# Side-chain swaps in a minibinder against a Bacteroidota four helix bundle protein

The binder covered a largely helical surface of a four helix bundle protein from a Bacteroidota bacterium, where a hydrophobic patch lay among polar and charged side chains. All structures and binding effects described here were predicted by computation, not measured.

Target sequence: MASIRNFKKEVNQLTNEVISDCFIYLDLHPGENRNEVGKIISDTVKIRNEIIEKLNHPKDKENSKLLKKHYKKLAEKLYKEVHLSFERLSEISGRKK

Starting binder, 81 residues: QRARLIRSLRILLRLMKRIMAKQGEDGPLGEAFIAFVSFVEDTLRELEADGDDDDDDDDDFDAFDDDDDDEAWRRRLRRRR

Folding the sequences together gives this model.
Amino acid sequence: MASIRNFKKEVNQLTNEVISDCFIYLDLHPGENRNEVGKIISDTVKIRNEIIEKLNHPKDKENSKLLKKHYKKLAEKLYKEVHLSFERLSEISGRKK
Amino acid sequence: QRARLIRSLRILLRLMKRIMAKQGEDGPLGEAFIAFVSFVEDTLRELEADGDDDDDDDDDFDAFDDDDDDEAWRRRLRRRR
Repeated sequence: MASIRNFKKEVNQLTNEVISDCFIYLDLHPGENRNEVGKIISDTVKIRNEIIEKLNHPKDKENSKLLKKHYKKLAEKLYKEVHLSFERLSEISGRKK
Repeated sequence: QRARLIRSLRILLRLMKRIMAKQGEDGPLGEAFIAFVSFVEDTLRELEADGDDDDDDDDDFDAFDDDDDDEAWRRRLRRRR
């Protein structure tokens, strides 16, 4: 139970870090890549919502083996999607104007 | 930690408002702002459910004393939609 609560906090923390970097970029580069960076923000909110929804409504809550596998899969999804989101922003930031 | 995340969300909302004032909220960026406001509200709700004393049925922490300024930028986002 405590690890699930800690995982939810990690989901919120990591997605917030992606969004934070996006807003910092927008502030530092007015008018540049606004639509692309905005899309990263919206996509990151969707990722957070999907993972939290699945954490709150697990399908196999009575089978602890399947439930543990489900949480592991969500953790892998979180880290992969967050990593990809940072890469998207990094490519935009590395782009010449 | 919960307190650090809440503080980060407040700082990011201020940054969002600054970007709105300087650059506008047209197109996909406006949708991103709306999504982020929802993200903040949902995250704060999750943090309150997780870590608080449980005697508050309906605690209106949206009264973090940003009432007047907070309403103006929210109205701009609503009109946009």

The binder's first helix ran along target Asn16, Phe23 and Asp27, and its second along target Ile19, Gly38, Val45 and Arg48. Below, residues belong to the binder unless assigned to the target. Each mutant was built on, and compared with, the current lead, initially the starting design.

## Leu15Asn + Met16Pro + Phe33Ser + Phe39Ala

The modelled interaction became much weaker. All four original side chains had made nonpolar contacts, Leu15, Met16 and Phe33 with target Phe23. Asn15 only grazed that ring, Ala39 gave up packing against target Ile19 and Val45, and the binder shifted. Lost hydrophobic surface and a helix-disrupting proline were both plausible causes.

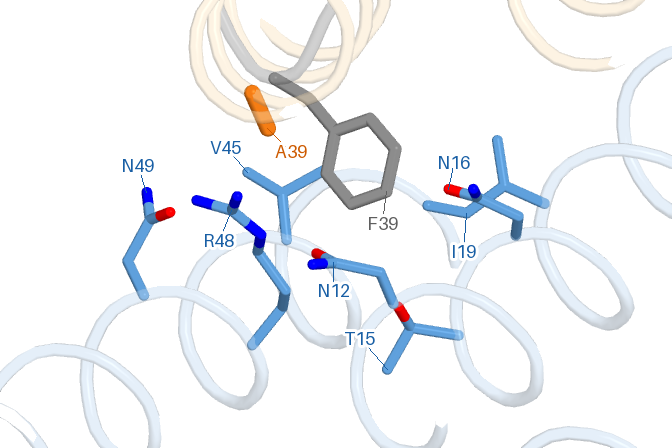
Phe39Ala near target Ile19, Val45 and Arg48, with the old side chain gray, the new one orange and target residues blue. Dashes in these pictures mark polar contacts in a single prediction; the text goes by what most predictions agree on, which may be fewer bonds.

## Met16Lys + Glu25Tyr + Phe33Met + Phe36Glu

This mutant was expected to be a far weaker binder, and could not be placed reliably on the target. Met16, Phe33 and Phe36 had surrounded target Phe23, so the new lysine and glutamate probably brought charge into a site suited to nonpolar groups.

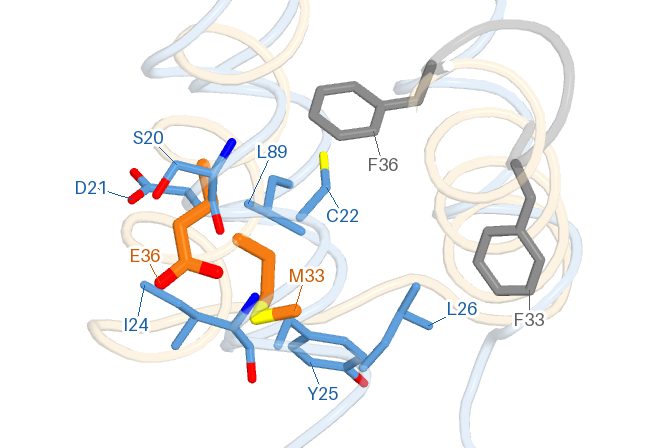
Phe36Glu and Phe33Met, laid onto the earlier design's pose, near target Ser20, Ile24 and Leu26.

## Leu12Thr + Phe36Tyr

The pair was computed to be favorable and became the current lead. Thr12 retained leucine's packing against target Ser20 and Phe23, and Tyr36 retained phenylalanine's against target Ile19 and Phe23. Both added a hydrogen bond to target Asn16, while Ser8 switched from that residue to target Gln13. Hydroxyls seemed to suit this polar border of the patch, although neither swap was tested alone.

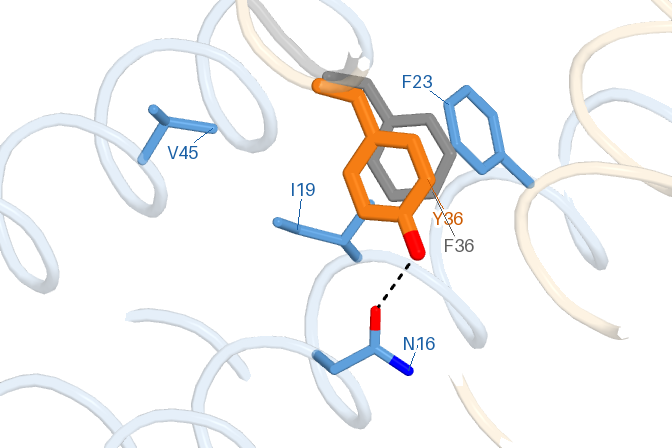
Phe36Tyr beside target Asn16, Ile19 and Phe23.

## Glu46Tyr + Asp50Trp

The modelled interaction was essentially unchanged, and the lead was kept. Tyr46 traded a salt bridge with target Arg48 for packing against target Ile52, while Asp42 took up the bridge. Trp50 extended the contact with target Arg5 to target Lys8 and Lys9, without net benefit.

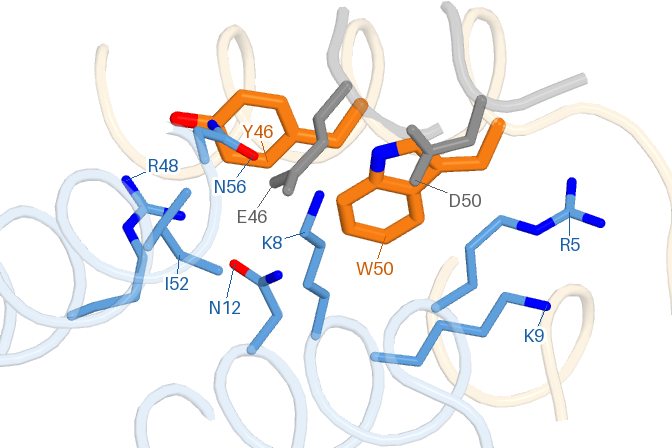
Asp50Trp and Glu46Tyr near target Arg5, Lys9, Arg48 and Ile52.

## Leu9Glu + Phe39Met

These swaps were computed to be strongly unfavorable. Leu9, on the first helix, had only skimmed target Asn16, whereas Glu9 hydrogen-bonded to it. Met39 kept phenylalanine's contacts with target Ile19, Val45 and Arg48 but lost target Asn12, Thr15 and Asn16, and the binder moved. The cost of partly burying a carboxylate may have outweighed the new bond.

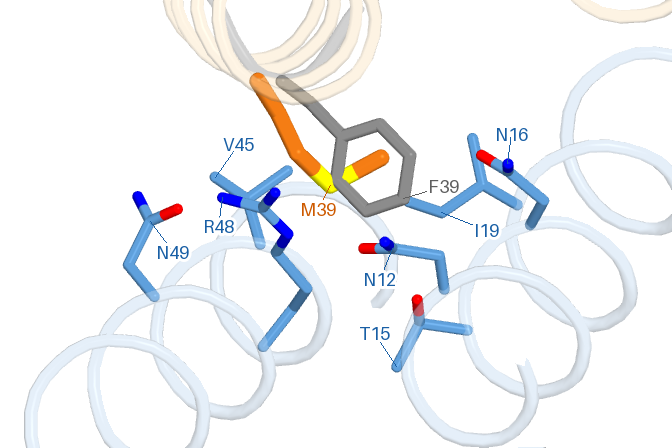
Phe39Met among target Asn16, Ile19, Val45 and Arg48.

## Arg18Phe + Ala35His

A much weaker binder was expected from this pair. Phe18 could not replace the arginine's salt bridge to target Asp27, and His35 lost alanine's close fit against target Val45. Either the missing charge or the added bulk could have been responsible.

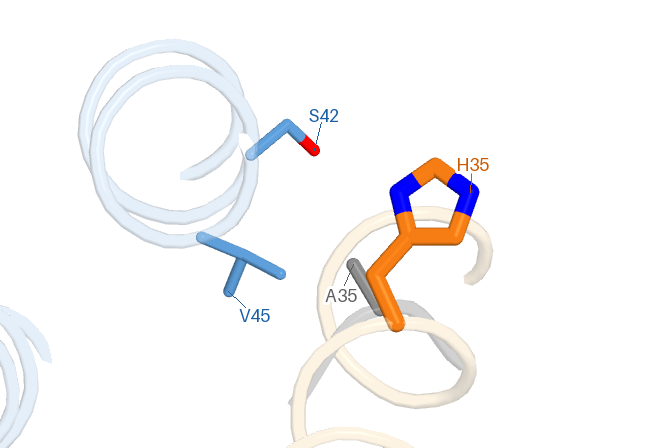
Ala35His facing target Ser42 and Val45.

## Thr12Phe + Gln23Asn + Ala35Tyr + Gly51Gln

The modelled interaction weakened sharply, leaving no dependable binding position. The swaps removed the hydroxyl that bonded target Asn16, shortened the glutamine that reached the backbone of target Leu26 and Gly31, and replaced the alanine facing target Val45 with a large ring. Crowding at positions 12 and 35 was one possible explanation; Gly51 had made no stable contact.

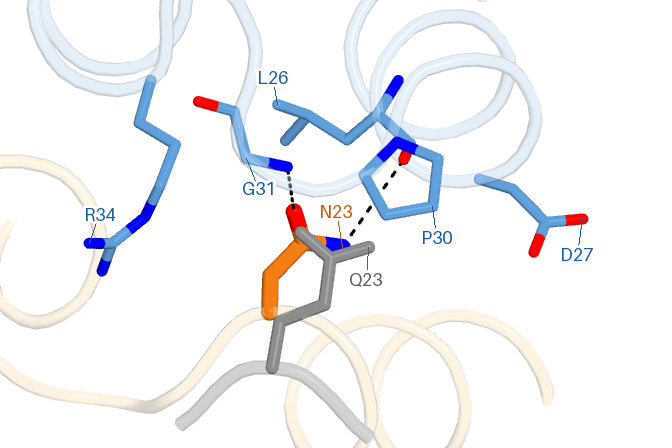
Gln23Asn with target Leu26, Pro30, Gly31 and Arg34.

## Leu15Thr + Met16Ile + Glu25Ala + Asp50Glu

Together these were computed to be highly unfavorable. Thr15 and Ile16 still touched target Phe23, Glu50 still met target Arg5, and loop position 25 remained free. However, the binder shifted and Thr12 lost its bond to target Asn16, suggesting that the β-branched replacements fitted the patch differently.

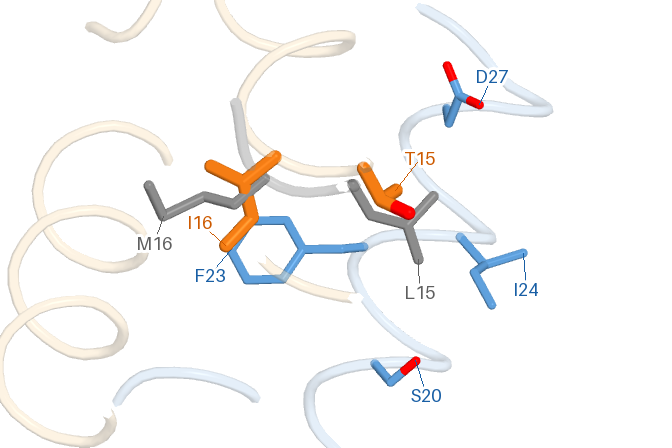
Leu15Thr and Met16Ile near target Ser20, Phe23, Ile24 and Asp27.

## Leu9Asp + Ile19Asn + Asp26Glu + Leu47Phe

The mutant was expected to bind far more weakly. Asp9 gained a hydrogen bond to target Asn16, and Asn19 bonded the backbone of target Phe23 and Asp27, but isoleucine's packing against target Phe23 disappeared, as did that of Leu15. Positions 26 and 47 kept their partners. The polar bonds apparently did not repay the lost hydrophobic cover.

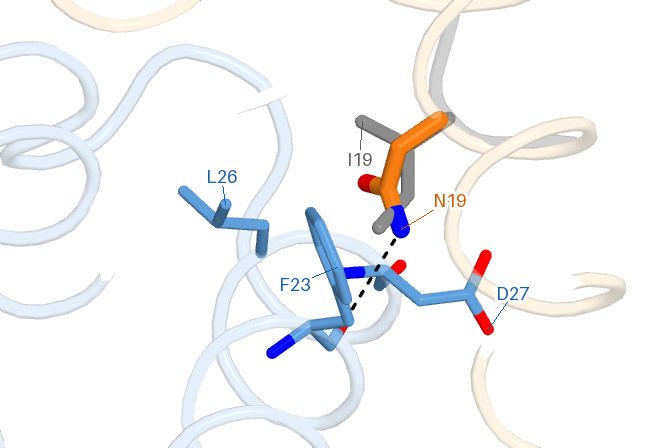
Ile19Asn beside target Phe23, Leu26 and Asp27.

## Arg4Gln + Ala32His + Tyr36Ile + Asp42Trp

The modelled interaction was greatly weakened, and the binder's placement became uncertain. Ala32 had sat against target Gly38 and Ile41, where histidine probably lacked room, and Ile36 had neither the ring nor the hydroxyl with which tyrosine engaged target Phe23 and Asn16. Gln4 also removed the charge paired with target Glu17.

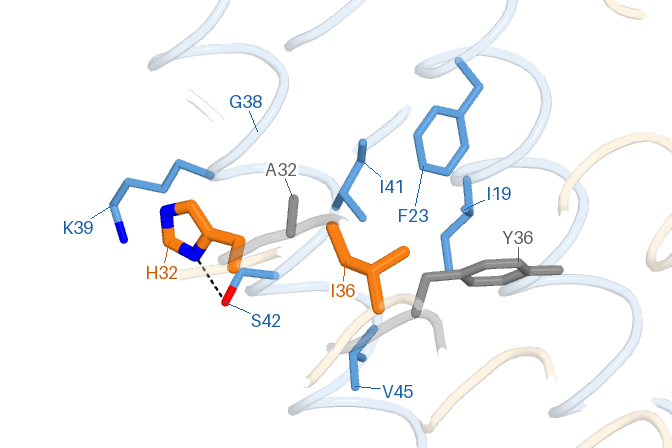
Tyr36Ile and Ala32His near target Ile19, Phe23, Gly38 and Ile41.

## Arg4Leu + Leu5Phe

These swaps were computed to be about neutral and were not retained. Leu4 dropped the salt bridge to target Glu17, and Phe5 stayed on target Asn12 and Gln13 while exchanging target Lys9 for Asn16. Thr12 lost its bond to target Asn16, so neither that bond nor the bridge appeared indispensable.

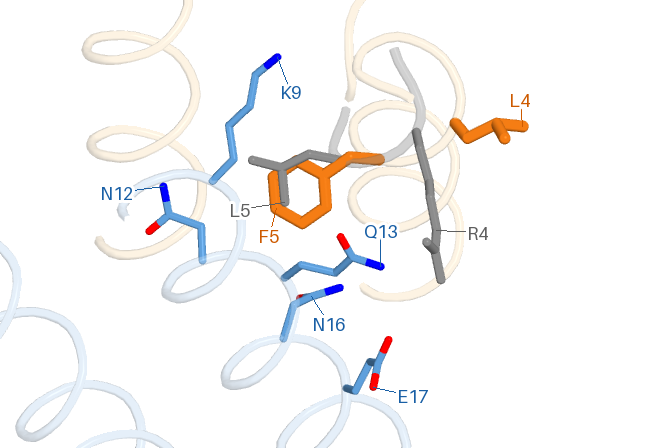
Leu5Phe and Arg4Leu along target Asn12, Gln13, Asn16 and Glu17.

## Arg2Asn + Phe39Met + Thr43Ile + Arg81Gln

The modelled interaction grew stronger, and this mutant became the current lead. Asn2 hydrogen-bonded to target Lys9, where arginine had placed like charges close together. Ile43 offered target Asn12 a less polar surface than threonine, and Gln81 made no stable contact. Met39 now kept target Thr15 and Asn16 as well as Ile19, Val45 and Arg48. Its earlier setback therefore probably reflected the accompanying Glu9, although no single swap could be credited here.

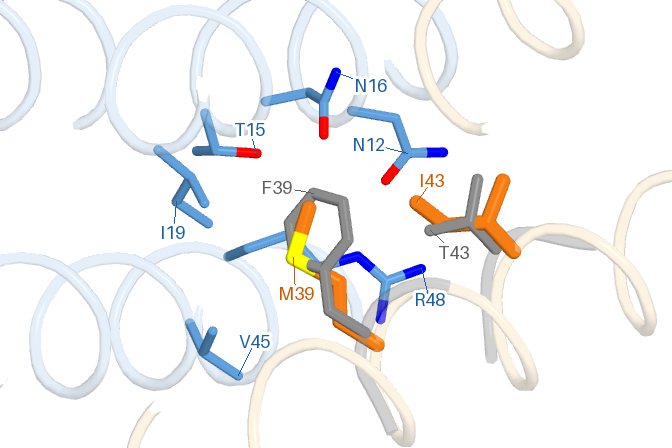
Phe39Met and Thr43Ile with target Asn12, Thr15, Ile19, Val45 and Arg48.

## Gln23Tyr + Glu31Tyr

This pair was expected to give a weaker binder. Tyr23, on the first helix, kept glutamine's backbone hydrogen bonds to target Leu26 and Gly31, added target His29 and packed more broadly. Position 31 remained only marginally in contact with target Ser42. The contacts did not explain the decline.

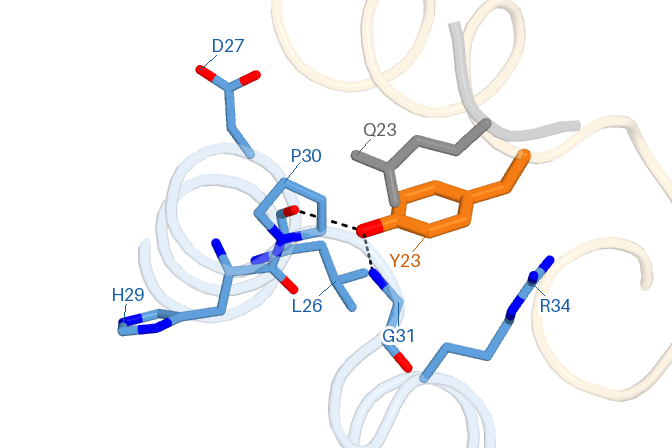
Gln23Tyr beside target Leu26, His29, Pro30, Gly31 and Arg34.

## Leu15Thr + Asp50Glu

The modelled interaction held roughly steady, so the lead stood. Thr15 lost leucine's contact with target Ile24 but kept target Phe23 and Asp27, and the longer Glu50 reached target Arg5 more fully. Position 15 thus appeared able to accept a smaller side chain.

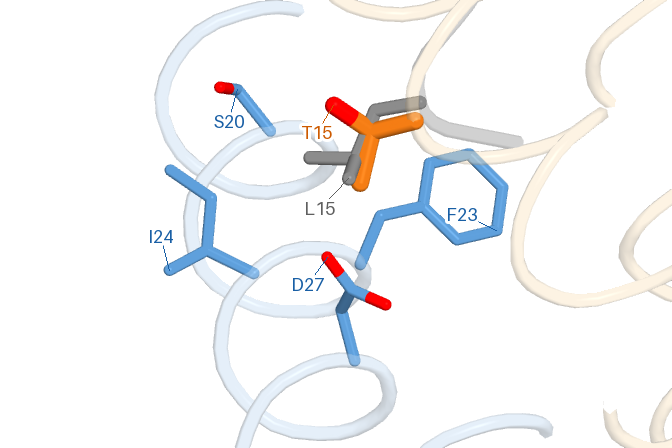
Leu15Thr near target Phe23, Ile24 and Asp27.

## Ala32Val + Asp50Glu

The computed effect was again close to neutral, and neither swap was kept. Val32 packed against target Gly38 and Ile41 as alanine had, and Glu50 rested on target Arg5. Gln23 rearranged its hydrogen bonds, but a modest increase in size at position 32 seemed tolerable.

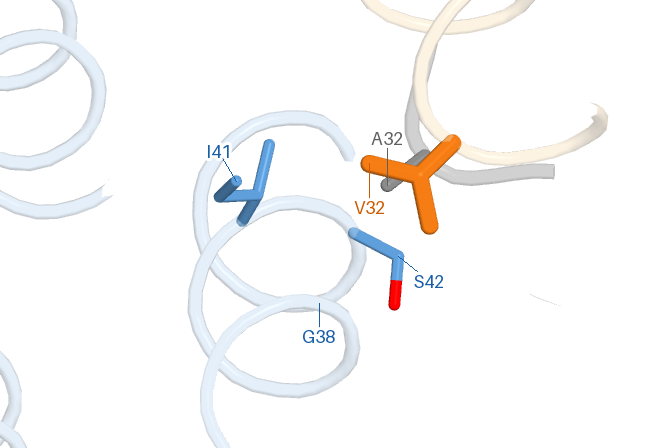
Ala32Val against target Gly38, Ile41 and Ser42.

## Leu15Thr + Met16Ile

This mutant was expected to be a much weaker binder. Both residues still touched target Phe23, but Thr15 lost target Ile24 and Asp27, the binder shifted, and Thr12 released target Asn16. Because Leu15Thr had been tolerated alongside Asp50Glu, the likelier cause was Met16Ile, alone or with its new neighbor. Branched isoleucine may not have followed the ring as flexible methionine did.

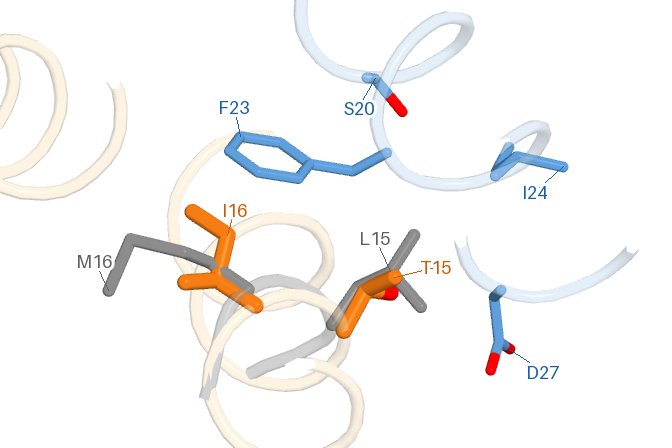
Leu15Thr and Met16Ile beside target Phe23, Ile24 and Asp27.

## Met16Val + Phe33Met

The swaps were computed to be unfavorable. Both new side chains still packed against target Phe23, while Ser8 lost its bond to target Gln13 and Met39 lost contact with target Asn16. A shorter residue at 16 and no ring at 33 may have made a looser pocket.

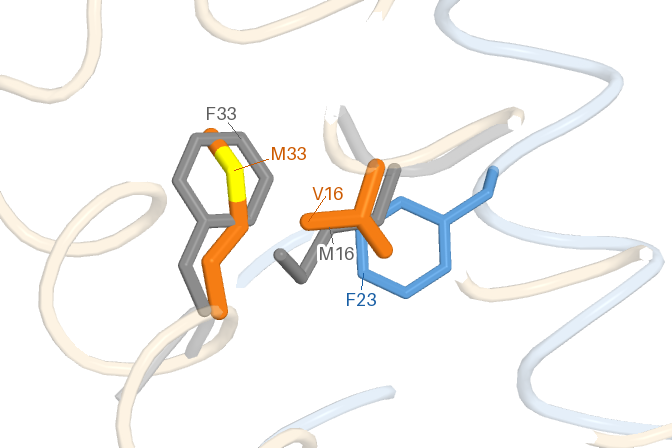
Met16Val and Phe33Met around target Phe23.

## Thr12Ile + Ala32Trp

The modelled interaction became considerably weaker. Ile12 preserved packing against target Ser20 and Phe23 but could not hydrogen-bond to target Asn16. Trp32 lost target Ile41, spread onto target Asn35 and Ser42, and the binder shifted, consistent with a ring too large for the space over target Gly38.

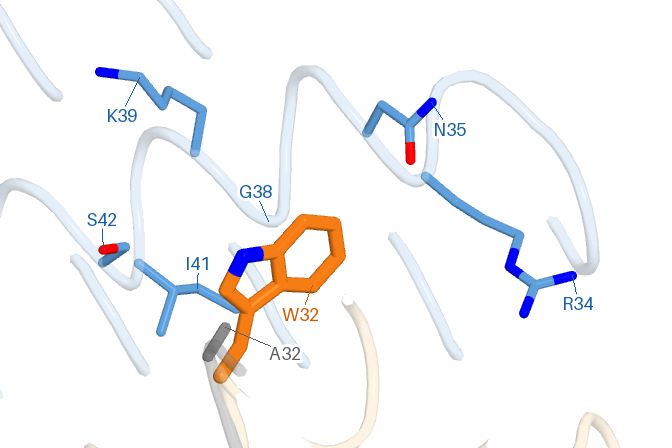
Ala32Trp near target Asn35, Gly38, Ile41 and Ser42.

## Final design

The best design carried Arg2Asn + Leu12Thr + Phe36Tyr + Phe39Met + Thr43Ile + Arg81Gln. It was expected to be a much stronger binder than the starting design, and its interface was modelled with confidence.

Final sequence: QNARLIRSLRITLRLMKRIMAKQGEDGPLGEAFIAYVSMVEDILRELEADGDDDDDDDDDFDAFDDDDDDEAWRRRLRRRQ

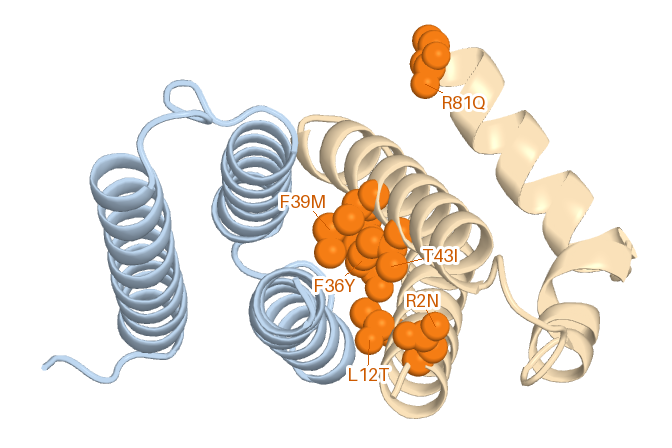
The whole final complex, with the target pale blue, the binder pale orange and side chains that differ from the start as orange spheres.

## What the target wants from a binder

The predictions favored nonpolar cover of target Phe23 by Met16, Ile19, Phe33 and Tyr36, with more latitude at position 15. At the polar border, they favored hydroxyl-bearing Thr12 and Tyr36 toward target Asn16. The best model also placed Met39 across target Ile19 and Val45, Ile43 on target Asn12, Asn2 by target Lys9, Arg18 opposite target Asp27, and Gln23 against the backbone of target Leu26 and Gly31. Small residues suited positions 32 and 35, facing target Gly38 and Val45.

Features to avoid, inferred from combined swaps, were rings at 32 or 35, acids at 9, replacement of Met16, and charged or small polar residues at 19, 33 or 36. Extra contacts at the margins did not reliably strengthen predicted binding.